# Mutating a nanobody against a bacterial acylphosphatase

The target was a bacterial acylphosphatase, a small enzyme that hydrolyses acyl phosphates. The site comprised a glycine-containing loop, the helix that follows it, and a neighbouring strand and turn. The binder was a 126-residue nanobody (VHH). All structures and binding outcomes here were computed, and none was measured.

Target sequence: MKHLNIKIFGFVQGVNFRFFVEQKASELGIKGFVRNEPDGTVYVEAEAPDETLNKFVEFCKRGPTFAGVENTEIKESKFEHFSTFEIIG

Starting nanobody sequence: EVQLVESGGGVVQPGGSLRLSCAASGFTISDYDMYWYRQAAGIERELIASISDYGIINYVKSVKGRFTISRDNSENTMYLQMNSLRAEDTGLYYCAKERDTPDRPPGGGIDAYLYWGQGTLVTVSS

Numbering runs sequentially along each chain and does not follow an antibody scheme. In the starting model, the binder's CDR2 lay against target Q13, G14, N36 to P38 and G40. CDR1 reached target G14, N16, R18 and N36, while CDR3 met N16 and the helix residues R18, F19 and E22. The framework touched target N16 and F66. Each variant was made from, and compared with, the best design so far, called the baseline.

## Y54R

Replacing Y54 in CDR2 with arginine made the modelled interaction weaker. The tyrosine had rested against target N36, E37 and P38, whereas the variant could not be placed reliably. Losing a flat ring beside the proline may have mattered, but no dependable new contacts were available to support that idea. The starting design remained the baseline.

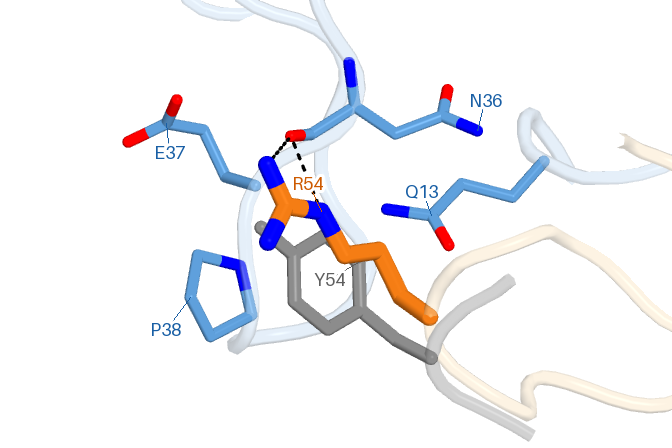
Y54R beside target Q13, N36, E37 and P38, with the old side chain in gray, the new one in orange and target residues in blue. Each close-up shows one of several predicted models, with close polar atoms joined by dashes; only those that persist from model to model count as bonds in the text.

## Y54R+L114N

The same arginine combined with L114N in CDR3 had a positive predicted effect. Binder R54 kept the tyrosine's packing partners, added target Q13 and hydrogen-bonded to the backbone of target N36. Binder L114 had only grazed target N16, but N114 formed a hydrogen bond to it.

Binder E98 also gained a hydrogen bond to N16 and Y113 packed against it, while Y37 lost its bond and Y35 its packing there. Binder D53 gained a salt bridge with target R18. Since Y54R alone had been unfavorable, L114N made the difference in this background, plausibly because one amide pairs well with another. Both mutations were carried forward.

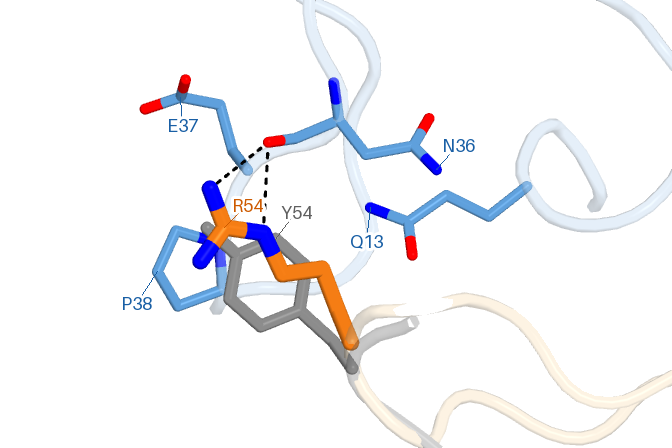
Y54R in the double variant, with target Q13, N36, E37 and P38.

## P102S

With P102S in CDR3, the modelled interaction got stronger. Neither proline nor serine made a consistent contact with the target, so the contacts did not explain the gain. Releasing proline's backbone constraint may have let the loop settle more comfortably. S102 joined the baseline.

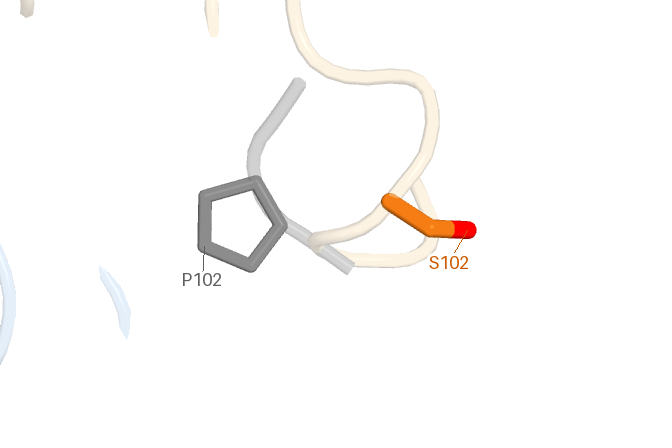
P102S, with the old binder laid onto the new pose and no target residue close enough to draw.

## I56Q

The CDR2 mutation I56Q was expected to hurt badly and was dropped. Isoleucine had packed against target Q13 and G40, and glutamine touched the same pair. The cost may have come from the chemistry of that contact, since a flexible polar amide replaced a branched hydrophobic group without gaining a hydrogen bond to the target.

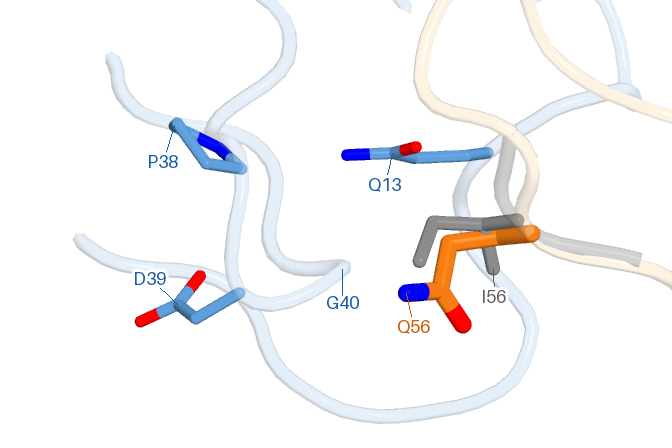
I56Q near target Q13, P38, D39 and G40.

## S52Y

S52Y, also in CDR2, had a strongly negative predicted effect. The serine had both packed against target Q13 and hydrogen-bonded to it, while the tyrosine variant gave no trustworthy pose. A large ring probably could not fit where a small hydroxyl had approached the target loop so closely. The baseline kept S52.

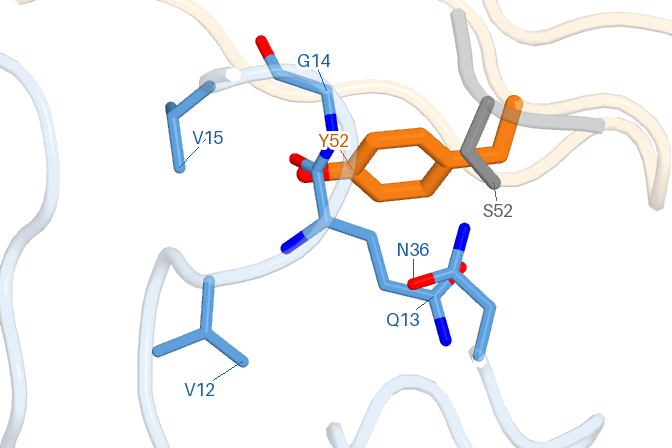
S52Y laid onto the earlier design's pose, with target V12, Q13, G14, V15 and N36.

## R54D

Aspartate in place of R54 in CDR2 left the modelled interaction much weaker. Arginine had stretched across target Q13, N36, E37 and P38, and the variant's placement was uncertain. Aspartate was probably too short to cover that surface, and its negative charge may have been repelled by target E37. R54 stayed.

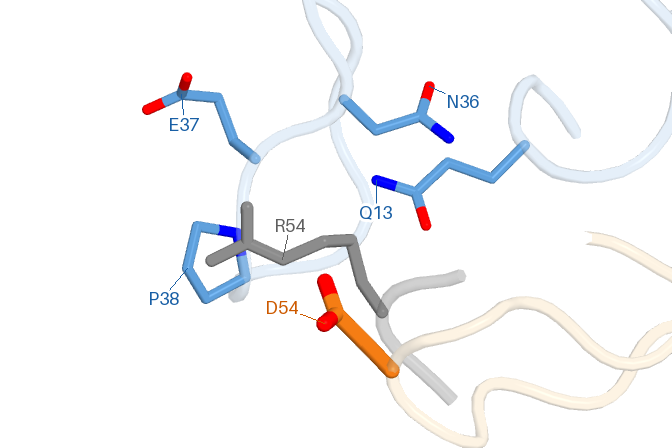
R54D with target Q13, N36, E37 and P38.

## E98Q

The predicted effect of E98Q in CDR3 was roughly neutral. Glutamate had made a salt bridge with target R18, a hydrogen bond to N16 and a packing contact with F19. Glutamine kept the packing and hydrogen-bonded to R18, but lost the bond to N16, against which binder Y35 now packed. A neutral polar partner for R18 thus appeared sufficient here. With no clear gain, the baseline retained E98.

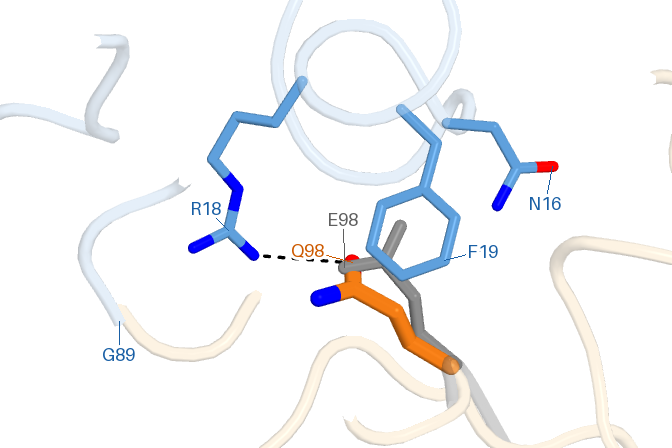
E98Q among target N16, R18, F19 and G89.

## R99M

Changing R99 in CDR3 to methionine was expected to hurt a great deal, and the change was not kept. Both side chains only brushed target F19. Binder E98 lost its hydrogen bond to target N16, but E98Q had lost that bond at no evident cost, so the contacts explained little. Arginine may have supported the shape or charge balance of CDR3.

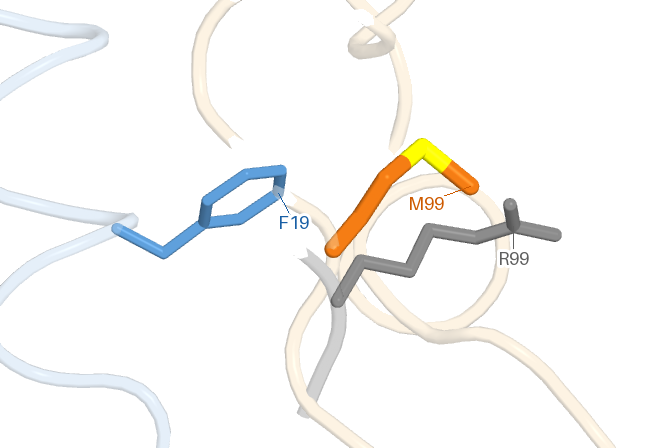
R99M and target F19.

## N114Y

The modelled interaction became far weaker with N114Y in CDR3. Asparagine had hydrogen-bonded to target N16, and no reliable arrangement emerged for the tyrosine variant. Several binder side chains converged on N16, so a bulky ring may have crowded them while placing its hydroxyl too far out to replace the amide. The baseline was unchanged.

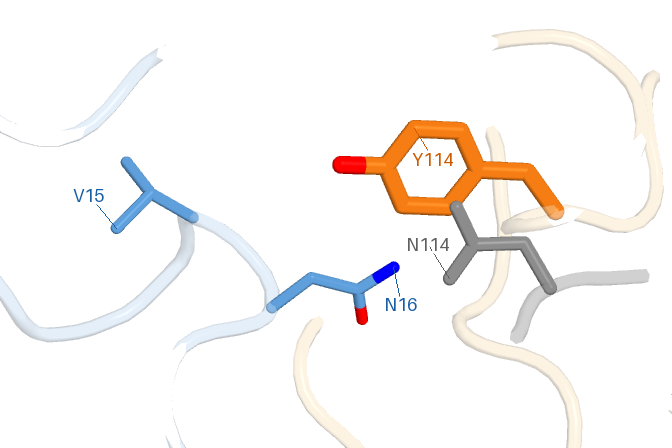
N114Y beside target V15 and N16.

## R104F+N114Y

Together, the CDR3 mutations R104F+N114Y had a large negative predicted effect, and neither was kept. Binder R104 had lain against target F19 and formed a salt bridge with E22, while N114 had bonded to target N16. The variant could not be positioned with confidence. Phenylalanine cannot form a salt bridge, but N114Y was already very unfavorable alone, so the cost of R104F remained unknown.

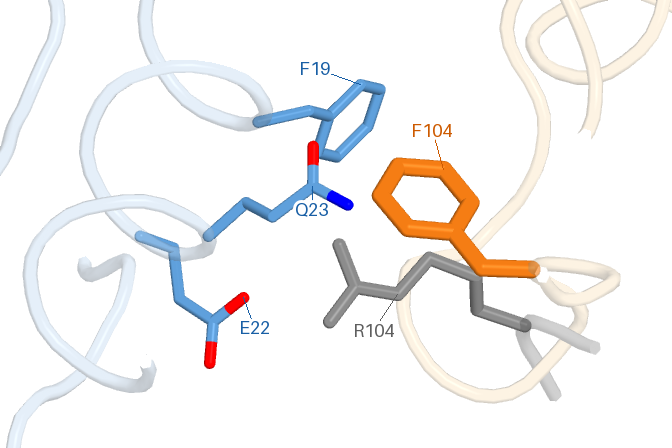
R104F with target F19, E22 and Q23.

## R54W+N114L

Tryptophan at CDR2 position 54, combined with a return to leucine at CDR3 position 114, weakened the modelled interaction. Binder W54 packed against target N36, E37 and P38 and bonded to the N36 backbone, but lacked arginine's contact with Q13. Binder L114 gave up the hydrogen bond to target N16.

Binder Y35 and Y37 regained their original contacts with N16, and binder V60 met target F66. The binder also lost D53's salt bridge with target R18, E98's bond to target N16 and R104's packing against target F19. The result was consistent with a preference for asparagine at 114, although the two effects could not be separated. R54 and N114 stayed.

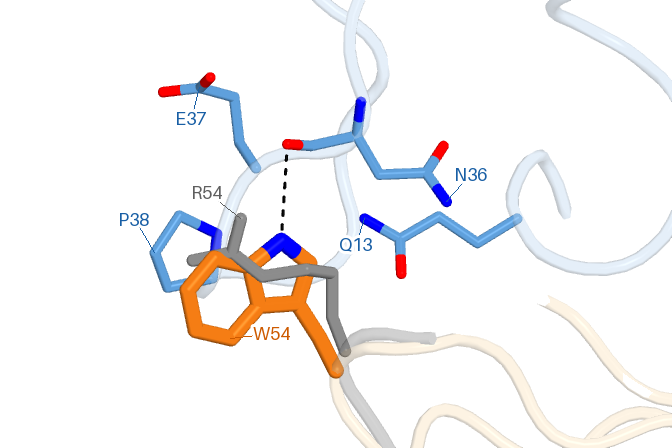
R54W beside target Q13, N36, E37 and P38.

## Y35P

Y35P in CDR1 was expected to hurt and was set aside. Tyrosine had packed against target G14 and hydrogen-bonded to N16, whereas proline made no lasting target contact. Binder N114 lost its bond to N16, and binder Y113 gained one while leaving target F19. Either the missing tyrosine or proline itself, which restricts the backbone and lacks an amide hydrogen, could have been responsible.

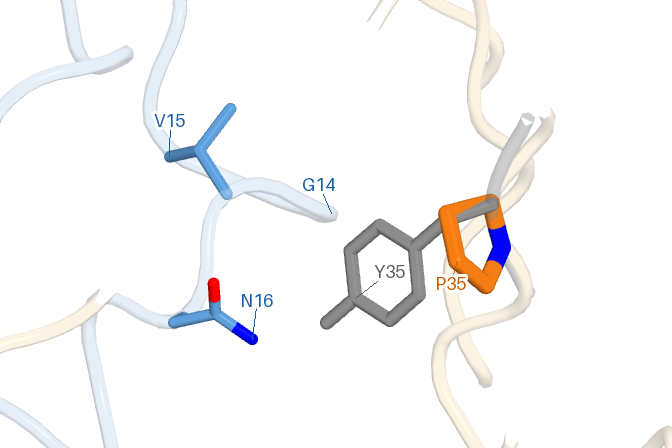
Y35P with target G14, V15 and N16.

## D100L

For D100L in CDR3, the predicted effect was sharply negative. Aspartate and leucine each made only glancing contact with target F19, and the loss of binder E98's bond to target N16 was again an insufficient explanation. Like neighbouring R99, this charged residue may have helped organize the loop in a way a hydrophobic one could not. D100 was retained.

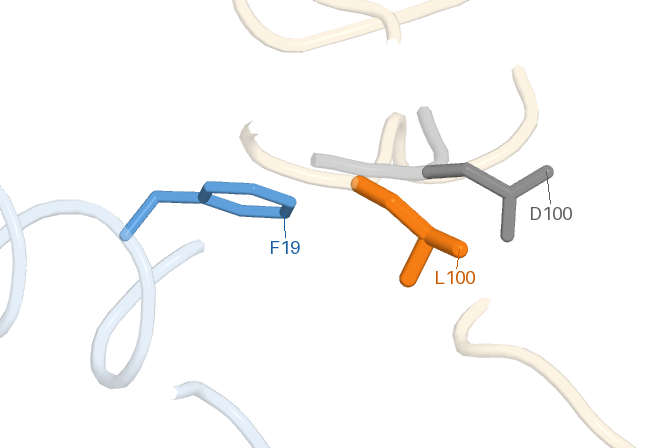
D100L and target F19.

## T101Q

T101Q in CDR3 made the modelled interaction much stronger. Threonine had packed against target F19 and I87. Glutamine lay against target E86 and I87 and hydrogen-bonded to the backbone of F85 and I87. Its extra length probably let the amide, which can both donate and accept hydrogen bonds, reach the main chain of that strand.

Elsewhere, binder Y35 gained a bond to the backbone of target N16, and binder D33 stopped packing against target G14. This variant became the baseline.

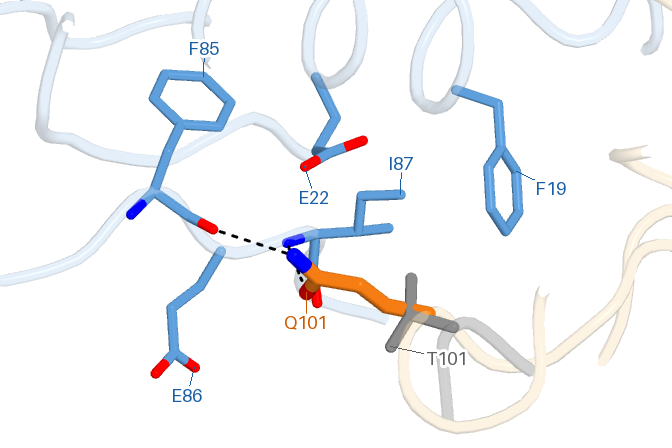
T101Q with target F19, E22, F85, E86 and I87.

## I56V

Shortening I56 in CDR2 to valine left the modelled interaction about the same. Valine kept the contact with target Q13 but no longer reached G40. Set beside I56Q, which touched both and fared far worse, this suggested that branched hydrophobic character mattered more than reaching G40. The baseline kept isoleucine.

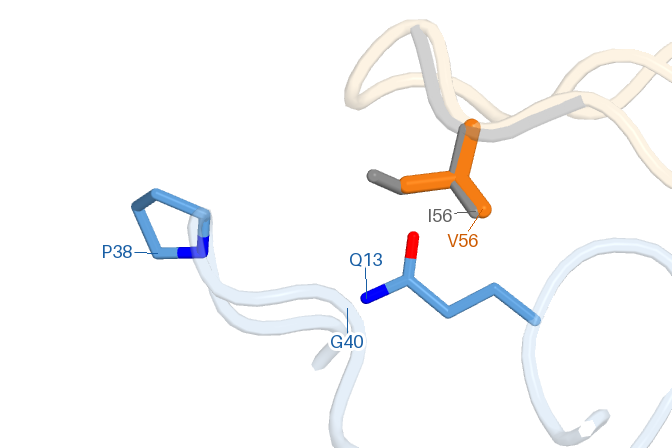
I56V near target Q13, P38 and G40.

## I110N+N114H

The CDR3 pair I110N+N114H was expected to hurt severely and was not adopted. Binder position 110 scarcely touched target N16 before or after, and H114 still hydrogen-bonded to it. However, binder Y35 exchanged its bond to the N16 backbone for packing, and binder E98 lost its bond to N16. Histidine may have disturbed this cluster, or asparagine may have removed hydrophobic support within the loop. Neither mutation was tested alone.

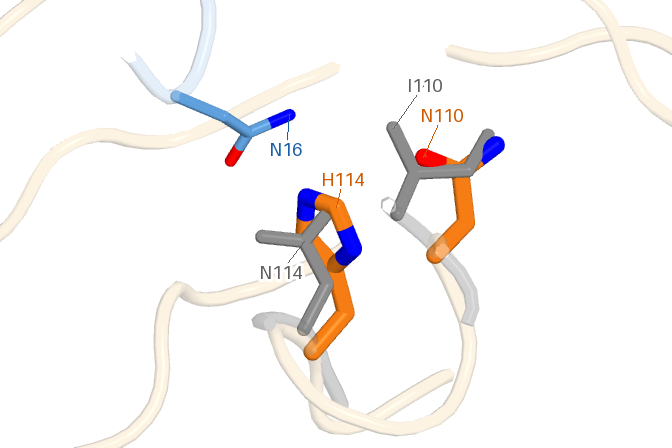
I110N+N114H with target N16.

## Y113F

Y113F in CDR3 was expected neither to help nor to hurt appreciably. Phenylalanine packed against target N16 and F19 just as tyrosine had, which suggested that the ring supplied the useful contact and the hydroxyl added little. Y113 remained in the baseline.

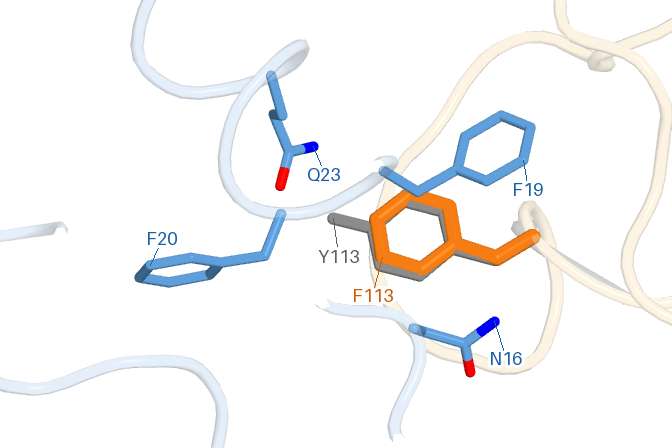
Y113F among target N16, F19, F20 and Q23.

## D33W

With D33W in CDR1, the modelled interaction got much weaker. Aspartate had formed a salt bridge with target R18 and hydrogen bonds to N36 and the G14 backbone. Tryptophan replaced these with packing against target Q13 and G14. Binder S52 also lost its hold on Q13, and binder Y35 its bond to the target N16 backbone.

New framework contacts, from E46 to target F66 and from L47 to target V15, did not compensate. This polar spot appeared to suit a compact carboxylate far better than a large ring, and D33 stayed.

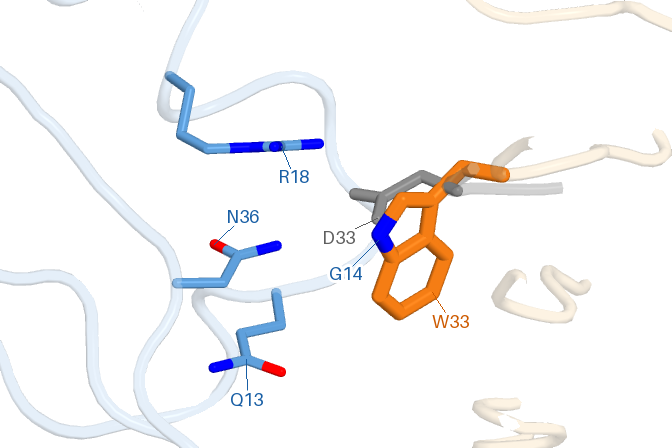
D33W with target Q13, G14, R18 and N36.

## Y35G

The predicted effect of Y35G in CDR1 was positive, and it was carried forward. Tyrosine had packed against target G14 and hydrogen-bonded to N16, including its backbone, while glycine made no persistent target contact. In exchange, binder D33 packed against target G14, and framework residues E46 and L47 gained contacts with target F66 and V15, respectively.

Removing the ring may have let the surrounding surfaces sit closer. Proline had also removed it, in an earlier baseline, so that penalty plausibly reflected proline's own geometry more than the absence of tyrosine.

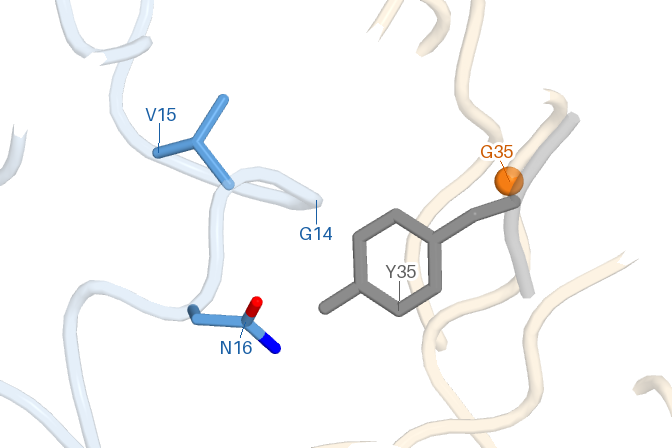
Y35G beside target G14, V15 and N16.

## Y35G+Y54R+T101Q+P102S+L114N

The best design overall carried these five mutations. Its modelled interaction was much stronger than that of the starting nanobody, and its interface was predicted with confidence.

Final nanobody sequence: EVQLVESGGGVVQPGGSLRLSCAASGFTISDYDMGWYRQAAGIERELIASISDRGIINYVKSVKGRFTISRDNSENTMYLQMNSLRAEDTGLYYCAKERDQSDRPPGGGIDAYNYWGQGTLVTVSS

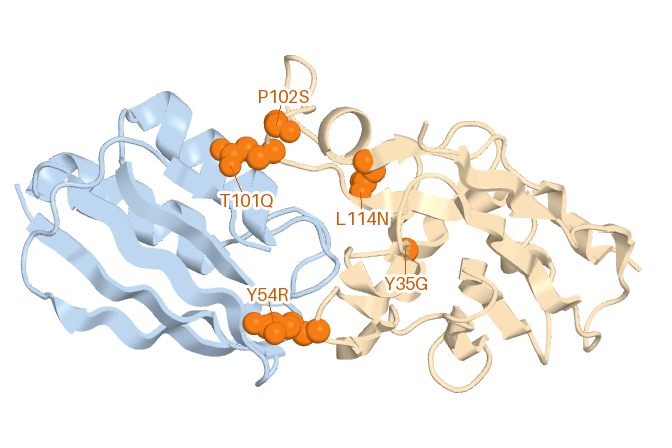
The whole final complex, with the target in pale blue, the binder in pale orange and side chains that differ from the start as orange spheres.

## What the predictions favored for this target

Around target Q13, G14, R18 and N36, the predictions favored compact polar side chains. Binder D33 and S52 both tolerated large rings very poorly, and S50, D53 and N58 added hydrogen bonds but were never varied. Position 56 suited a branched hydrophobic residue, either isoleucine or valine. At 54, arginine covered target N36 to P38 and was favored together with N114, whereas aspartate was strongly disfavored.

In CDR3, the predicted gains with clear contacts came from amides: Q101 reaching the backbone of target F85 and I87, and N114 pairing with target N16. Glutamate or glutamine at 98 served target R18, and tyrosine or phenylalanine at 113 covered target F19. Binder R104 paired with target E22, though its contribution was never isolated. Glycine at 35 and serine at 102 were favored without steady target contacts of their own.

The changes to avoid, by these predictions, were bulky aromatics at binder positions 33, 52 and 114, aspartate at 54, glutamine at 56 and proline at 35. Hydrophobic replacements for R99 and D100 were also expected to hurt greatly, even though both residues hardly touched the target when they were mutated.